# A nanobody against a Mucorales N-terminal glutamine amidohydrolase

The surface covered by this nanobody was a largely hydrophobic patch of strands, bordered by a loop and by helices, on protein N-terminal glutamine amidohydrolase from Mucorales. All structures and binding effects described here were computed, and none was measured.

Target sequence: MNHLNQSEPLNLAKQDLIYTRCYCEENIYMLCKLISEKDEPSLEFCNVVFISNPNKTIPVWSQTACVDAYPVVWDYHVILYYYDNVRSVVYDFDSILPFPCASEEYVKKSFYPNLVIPDMFKRYSRLIPAVDYLRGFASDRSHMLKDGLYHAPPPTYPAIKTPKNTMNLPEYIDMEYTVDPIYGVVVDENTFFKALQYRT

Starting nanobody: QVQLVESGGGLVQAGGSLRLSCAASGFTFDIVAAYWYRQAPGKEREWVAAINGEDNLTEYADSVKGRFTISRDNAKNTVYLQMNSLKPEDTAVYYCYVFVFAFYWGQGTQVTVSA

Modelled complex:
């Protein structure tokens, strides 16, 4: 349905969303928060995805930060995945691809699944139900401080905290296995592509 | 399509035992992670137990540690919750929650523990 927003399951306009450069985990948090406030039933179809590896060297193509045809190498990256058994789309604030992007296109153009990459660049993913991310995520933004200065200007809204935590971002970035539900599940890339409904 | 069928709930006296099962079907992949949640009337749904990874690492809410045991049989795509030394405060609807290639909720099974 090309004229009734049939390709956009959440009826979102990227330019109207909260965005802070270099704070992808908070940009996705604020997107989940907006969904919970405006369309709470749709939140059950949303999963937050942290992409990283032990070396903090994950290559991603089709990013605004890419130069020419080369990938950007992130230490981690955070996206939102929406899947309601009918539509399968990715919201990536830092991509040049559509917002949202069909999962098949996102995978092909962001990860080049047929390209063999060295093990040190191999990507792992943590998938967290959006409701659990909203309940559990906290950051005092200390990861952006170096010698008392922020590497990039922080968001203007107060730091995200929970009753139990003021900073658990490292637990989301770490691709080791955990059992606490607020951290979701860690999967290898083949399982991640299957989760995105990508045929390999 | 993925289907989850919970069973094993019912009425039991305090101090008794029940074994819940969650049989998953409609897919060709192993269950990556599984959880049990419960919801008592008028309360929010709460996490009870988790089993995750190839090593079957487990964790439990403090209120059930030592009394409940989560397990799974990947050959049968089934997750279990063995509940021992049941207390009236364990009365709730128990929900299976699994990750295969997405997260899926079961429909719930009632557990009622009488004094």

Residues are numbered sequentially along each chain, not by an antibody scheme. In the starting model, the binder's CDR3 residues F99 and F103 covered the target's strands around L127 and V185. CDR2 lay along the target loop at Y177, T178 and V179, while binder Y35 and W47 met target P181, and binder F29 met target K194. Each mutant was built on the best design so far, called the baseline, and compared with it.

## 1. T58V

After T58V, the predicted affinity for the target was about the same. The CDR2 threonine had made no steady contact, and valine only grazed target V179. Exchanging a hydroxyl for a methyl at the margin of the site apparently mattered little, and T58 was retained.

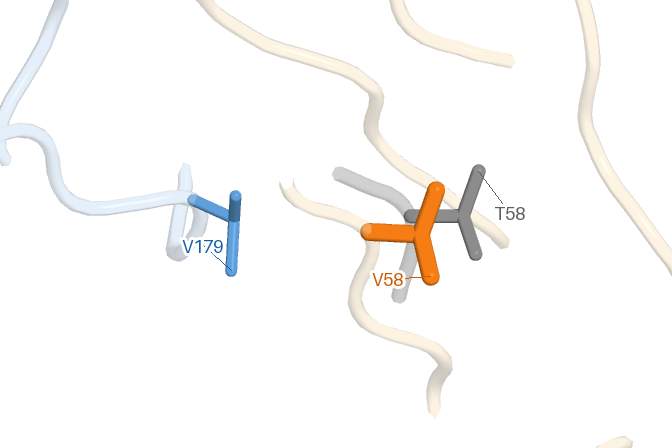
T58V is shown near target V179, with the old side chain gray, the new one orange and target residues blue. Only one of the repeated predictions is pictured each time, with dashes for its possible hydrogen bonds; the text follows the consensus of the predictions, so the two can differ.

## 2. I51Y

According to the prediction, I51Y made the binder worse at holding the target. The CDR2 isoleucine had brushed target Y177, whereas tyrosine found no steady partner and the binder shifted on the surface. This position usually faces a nanobody's core, so the larger ring may have disturbed the loop. I51 was kept.

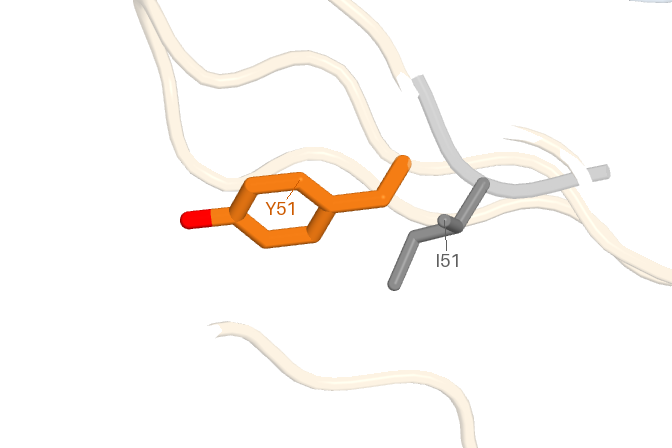
I51Y is shown with no target residue close enough to be drawn.

## 3. F103L

For F103L, the computed verdict on binding was strongly unfavorable. The CDR3 phenylalanine had rested against target N47, L127, P129 and V185, but with leucine the binder could not be placed reliably. Hydrophobicity alone seemed insufficient where a broad, flat ring had spanned the patch. The replacement was dropped.

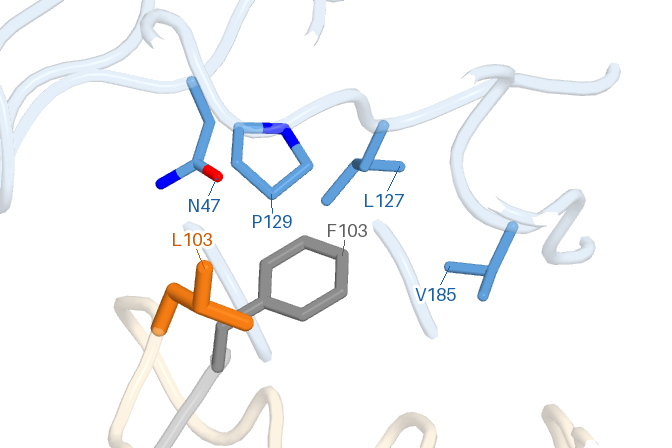
F103L is shown with target N47, L127, P129 and V185.

## 4. A50T

After A50T, the binder was predicted to bind more tightly. Threonine preserved the CDR2 alanine's contact with target V179 and added a hydrogen bond to that residue's backbone. Its methyl and hydroxyl groups plausibly suited a spot offering both a nonpolar side chain and an accessible peptide group. This mutant became the baseline.

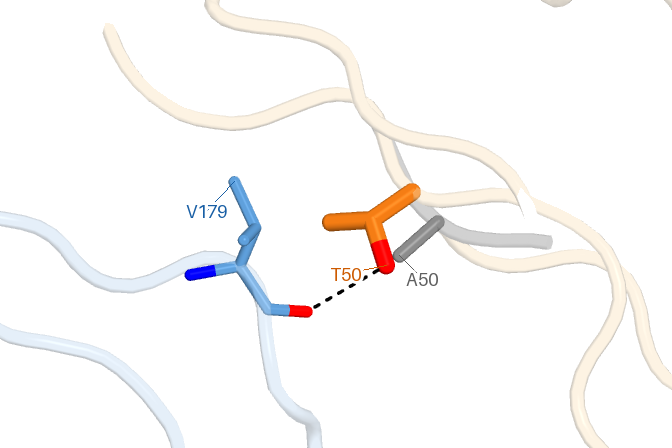
A50T is shown with target V179.

## 5. F99Y

Against the baseline, F99Y was predicted to give a poorer binder. The CDR3 phenylalanine had contacted target L127, V185 and V187, of which tyrosine kept only V185. The added hydroxyl was probably hard to accommodate among these aliphatic side chains, and F99 stayed.

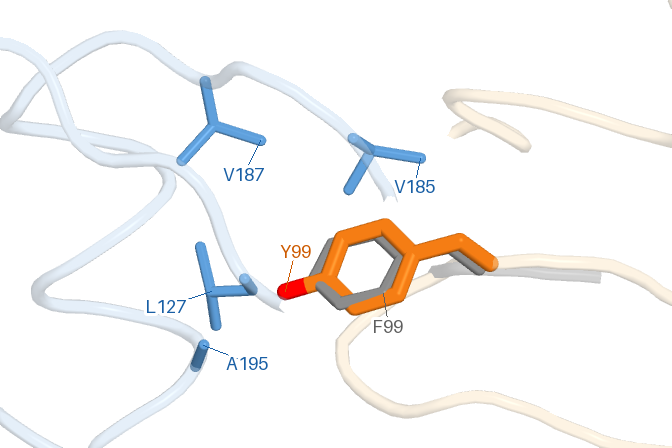
F99Y is shown with target L127, V185, V187 and A195.

## 6. V32K

In the presence of V32K, modelled binding appeared enhanced. The CDR1 valine had lightly touched target V187 and T191. Lysine only skimmed T191, while neighboring binder A33 came to rest on target V185. A small local adjustment may have helped, but the lysine's own contacts did not explain the gain. K32 was carried forward.

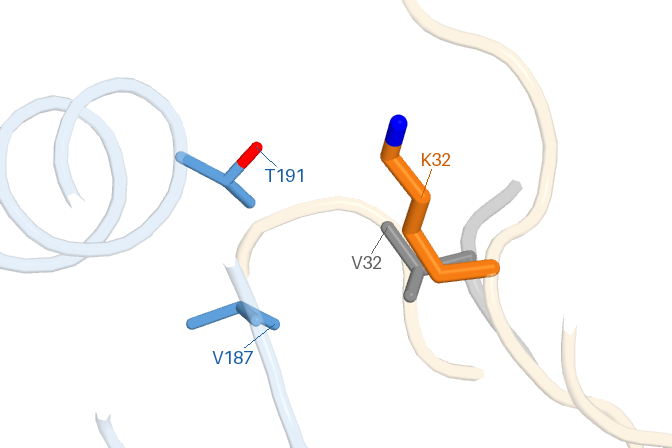
V32K is shown with target V187 and T191.

## 7. N52M/G53W/F99E

After N52M/G53W/F99E, the predicted affinity was far lower, and no dependable binding arrangement emerged. In the baseline, binder N52 had hydrogen-bonded to the backbone of target T178, G53 had grazed target Y177, and F99 had covered target L127, V185 and V187. Methionine removed the amide, tryptophan added bulk to CDR2, and glutamate brought charge to a hydrophobic patch. Any of these could have contributed, and all were discarded.

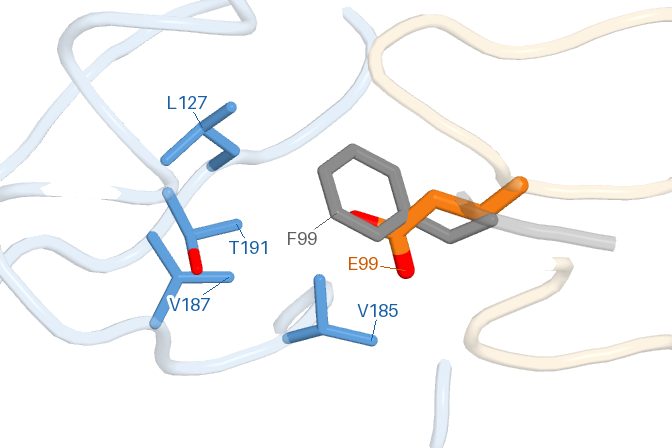
F99E is shown with target L127, V185, V187 and T191.

## 8. Y97R

The prediction was that Y97R made the binder better at holding the target. Tyrosine, at the base of CDR3, had only just reached target P129. Arginine lay against that proline and formed a salt bridge with target D132, in a helix beside the hydrophobic patch. Its length and positive charge probably accounted for the gain, which came despite the loss of binder A33's contact with target V185. R97 joined the baseline.

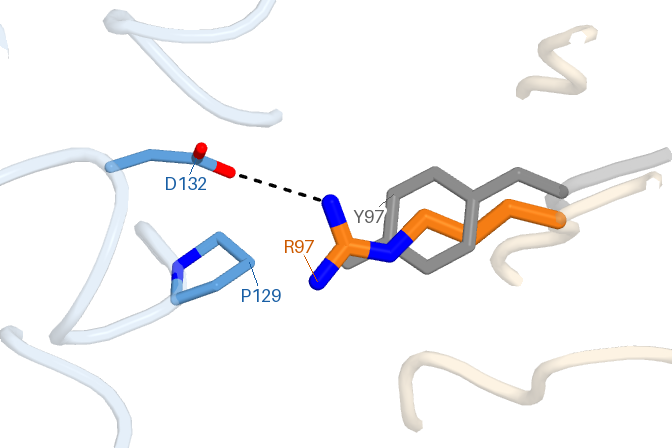
Y97R is shown with target P129 and D132.

## 9. T50N

For T50N, the modelled effect on binding was very unfavorable. Asparagine lost threonine's hydrogen bond and nonpolar contact with target V179 and merely brushed target P181. Binder N52 also lost its bond to the backbone of target T178. New contacts from binder F29 to target Y198, and from binder F101 to target Y83 and Y198, did not compensate. Since alanine had also served better than this amide appeared to, compact shape probably mattered alongside hydrogen bonding. T50 was retained.

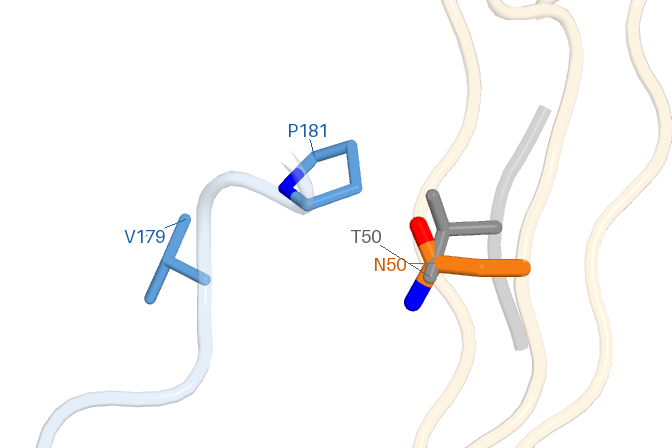
T50N is shown with target V179 and P181.

## 10. K32R

After K32R, the binder was expected to bind much as before. In this baseline, lysine lay against target T191, and arginine kept that contact while adding a hydrogen bond to it. The extra bond brought no clear benefit, perhaps because it competed with water. K32 remained.

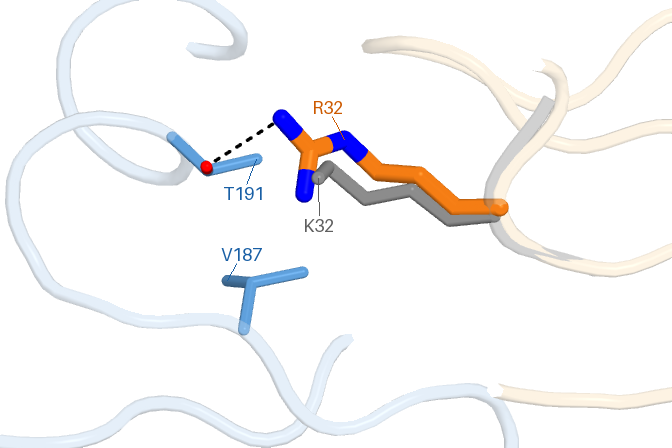
K32R is shown with target V187 and T191.

## 11. F99V

Relative to the baseline, F99V was predicted to leave a much poorer binder. Valine kept target V185 but lost L127 and V187, presumably because it was too short to span them. Binder F29, A33 and F101 gained contacts with target Y198, V185 and Y83, respectively, without making up the loss. F99 was again kept.

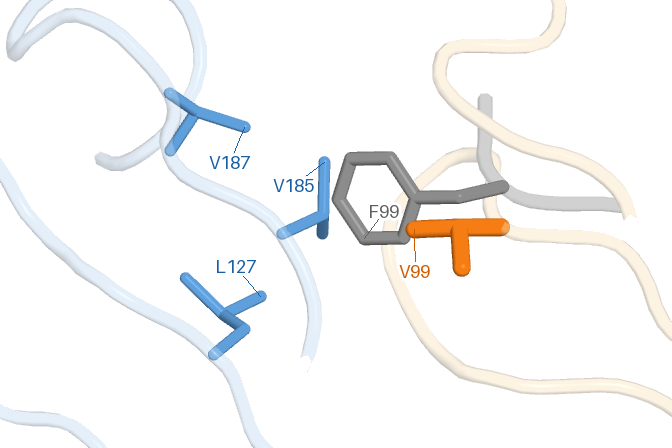
F99V is shown with target L127, V185 and V187.

## 12. R97Q/F99A/F103W

With R97Q/F99A/F103W, computed binding appeared greatly diminished. Glutamine still met target P129 but lost the salt bridge to D132. Alanine gave up target L127 and V187 and scarcely reached V185. Tryptophan added target I128 and G184 to phenylalanine's contacts, hydrogen-bonded to the backbone of target L127, and bonded through its own backbone to target N47.

The binder also shifted, bringing its Q1 and V2 to target N85 and its F29 to target Y198. The losses at positions 97 and 99 may have outweighed these additions, but the effect of tryptophan alone remained unknown. None of the replacements was kept.

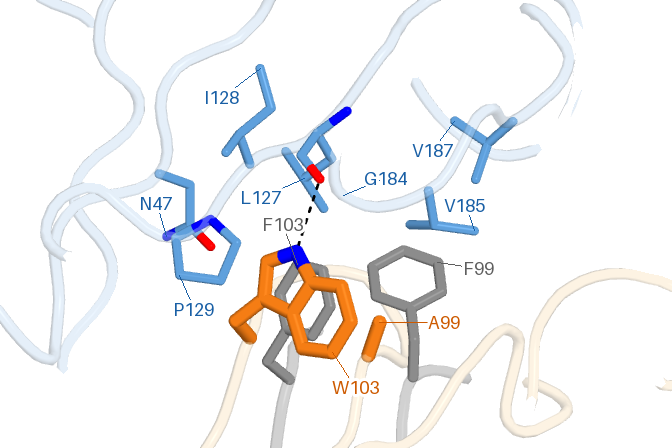
F103W and F99A are shown with target N47, L127, I128, P129, G184, V185 and V187.

## 13. F29W/G53F/F101L

After F29W/G53F/F101L, the predicted affinity was higher. In CDR1, tryptophan met target K194 as phenylalanine had, and in CDR3, leucine preserved the contacts with target K194 and A195. In CDR2, glycine had grazed target Y177, while the new phenylalanine had no steady partner. Adjacent binder E54 and D55, however, now lay against Y177. A reshaped CDR2 or a better fit against the target helix might explain the gain, but no single replacement could be credited. All three entered the baseline.

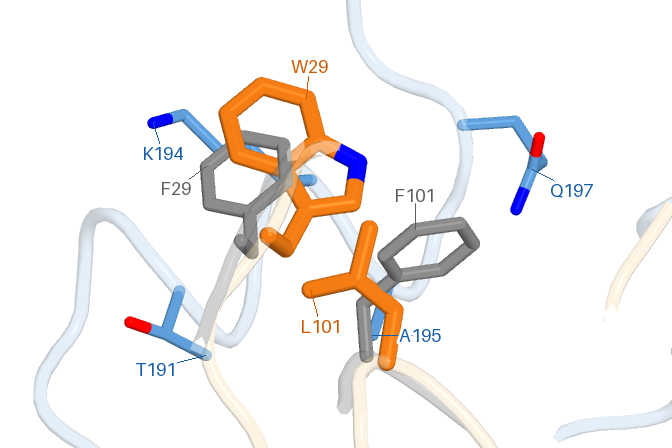
F101L and F29W are shown with target T191, K194, A195 and Q197.

## 14. F103R

According to the prediction, F103R made the binder far worse at holding the target. The ring's contacts with target L127, P129 and V185 gave way to a complex too uncertain to interpret. A flexible, charged side chain was probably a poor match for this nonpolar surface, and it was rejected.

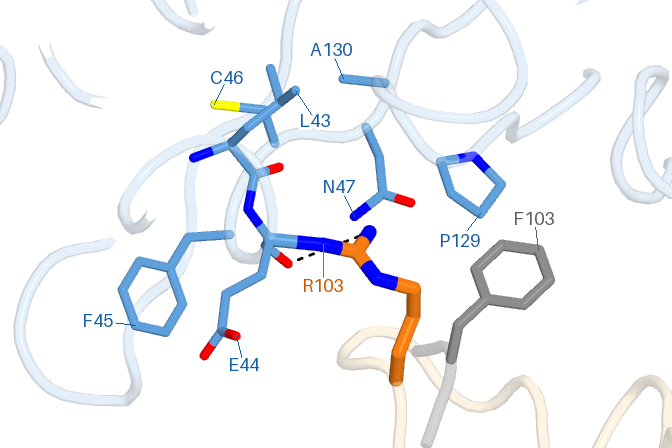
F103R is shown with target L43, E44, F45, C46, N47, P129 and A130.

## 15. F103Y

For F103Y, the computed verdict on binding was unfavorable. Tyrosine stayed against target P129 and V185 and hydrogen-bonded to the backbones of L127 and V185, but lost the nonpolar contact with L127. Keeping the ring seemed to limit the damage compared with leucine or arginine, although the new bonds apparently did not repay burial of a hydroxyl. F103 was retained.

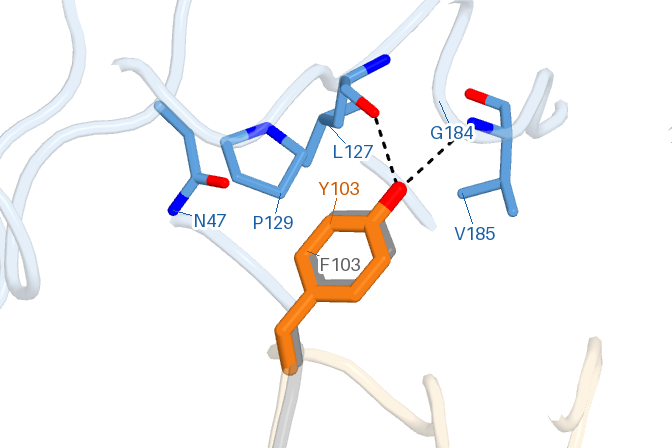
F103Y is shown with target N47, L127, P129, G184 and V185.

## The resulting design and the target's preferences

The best design was mutant 13, which carried F29W/V32K/A50T/G53F/Y97R/F101L. Its interface was modelled with confidence, and it was predicted to bind far better than the starting nanobody.

Final nanobody: QVQLVESGGGLVQAGGSLRLSCAASGFTWDIKAAYWYRQAPGKEREWVATINFEDNLTEYADSVKGRFTISRDNAKNTVYLQMNSLKPEDTAVYYCRVFVLAFYWGQGTQVTVSA

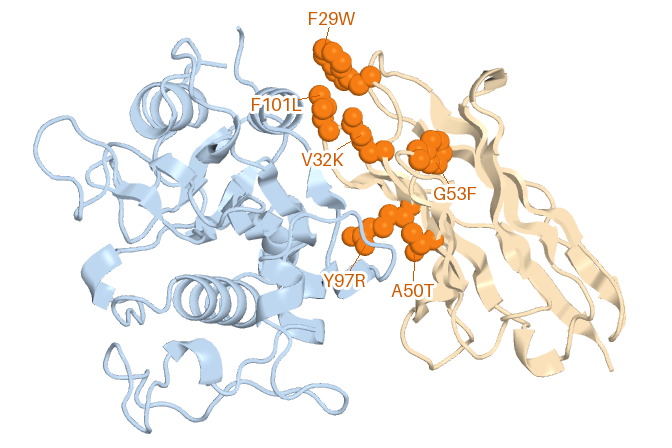
The whole final complex is shown with the target pale blue, the binder pale orange and the side chains that differ from the start as orange spheres.

The predictions favored phenylalanine at binder positions 99 and 103, covering target L127, P129, V185 and V187. Beside this core, they favored a long, positive side chain at binder position 97 to reach target D132, and a compact threonine at position 50 to engage both the side chain and backbone of target V179. Binder N52, Y35 and W47 maintained contacts with target T178 and P181, though none was tested alone.

The margins seemed more permissive. Lysine and arginine served about equally at binder position 32, as did threonine and valine at 58. Binder W29 and L101, against the target's K194 helix, were favored only as a set with F53.

The predictions argued against smaller, hydroxyl-bearing or charged substitutes for the central phenylalanines, against asparagine at binder position 50, and against tyrosine at 51. Added hydrogen bonds were favored most clearly where they preserved the existing nonpolar fit, and even that did not guarantee a gain.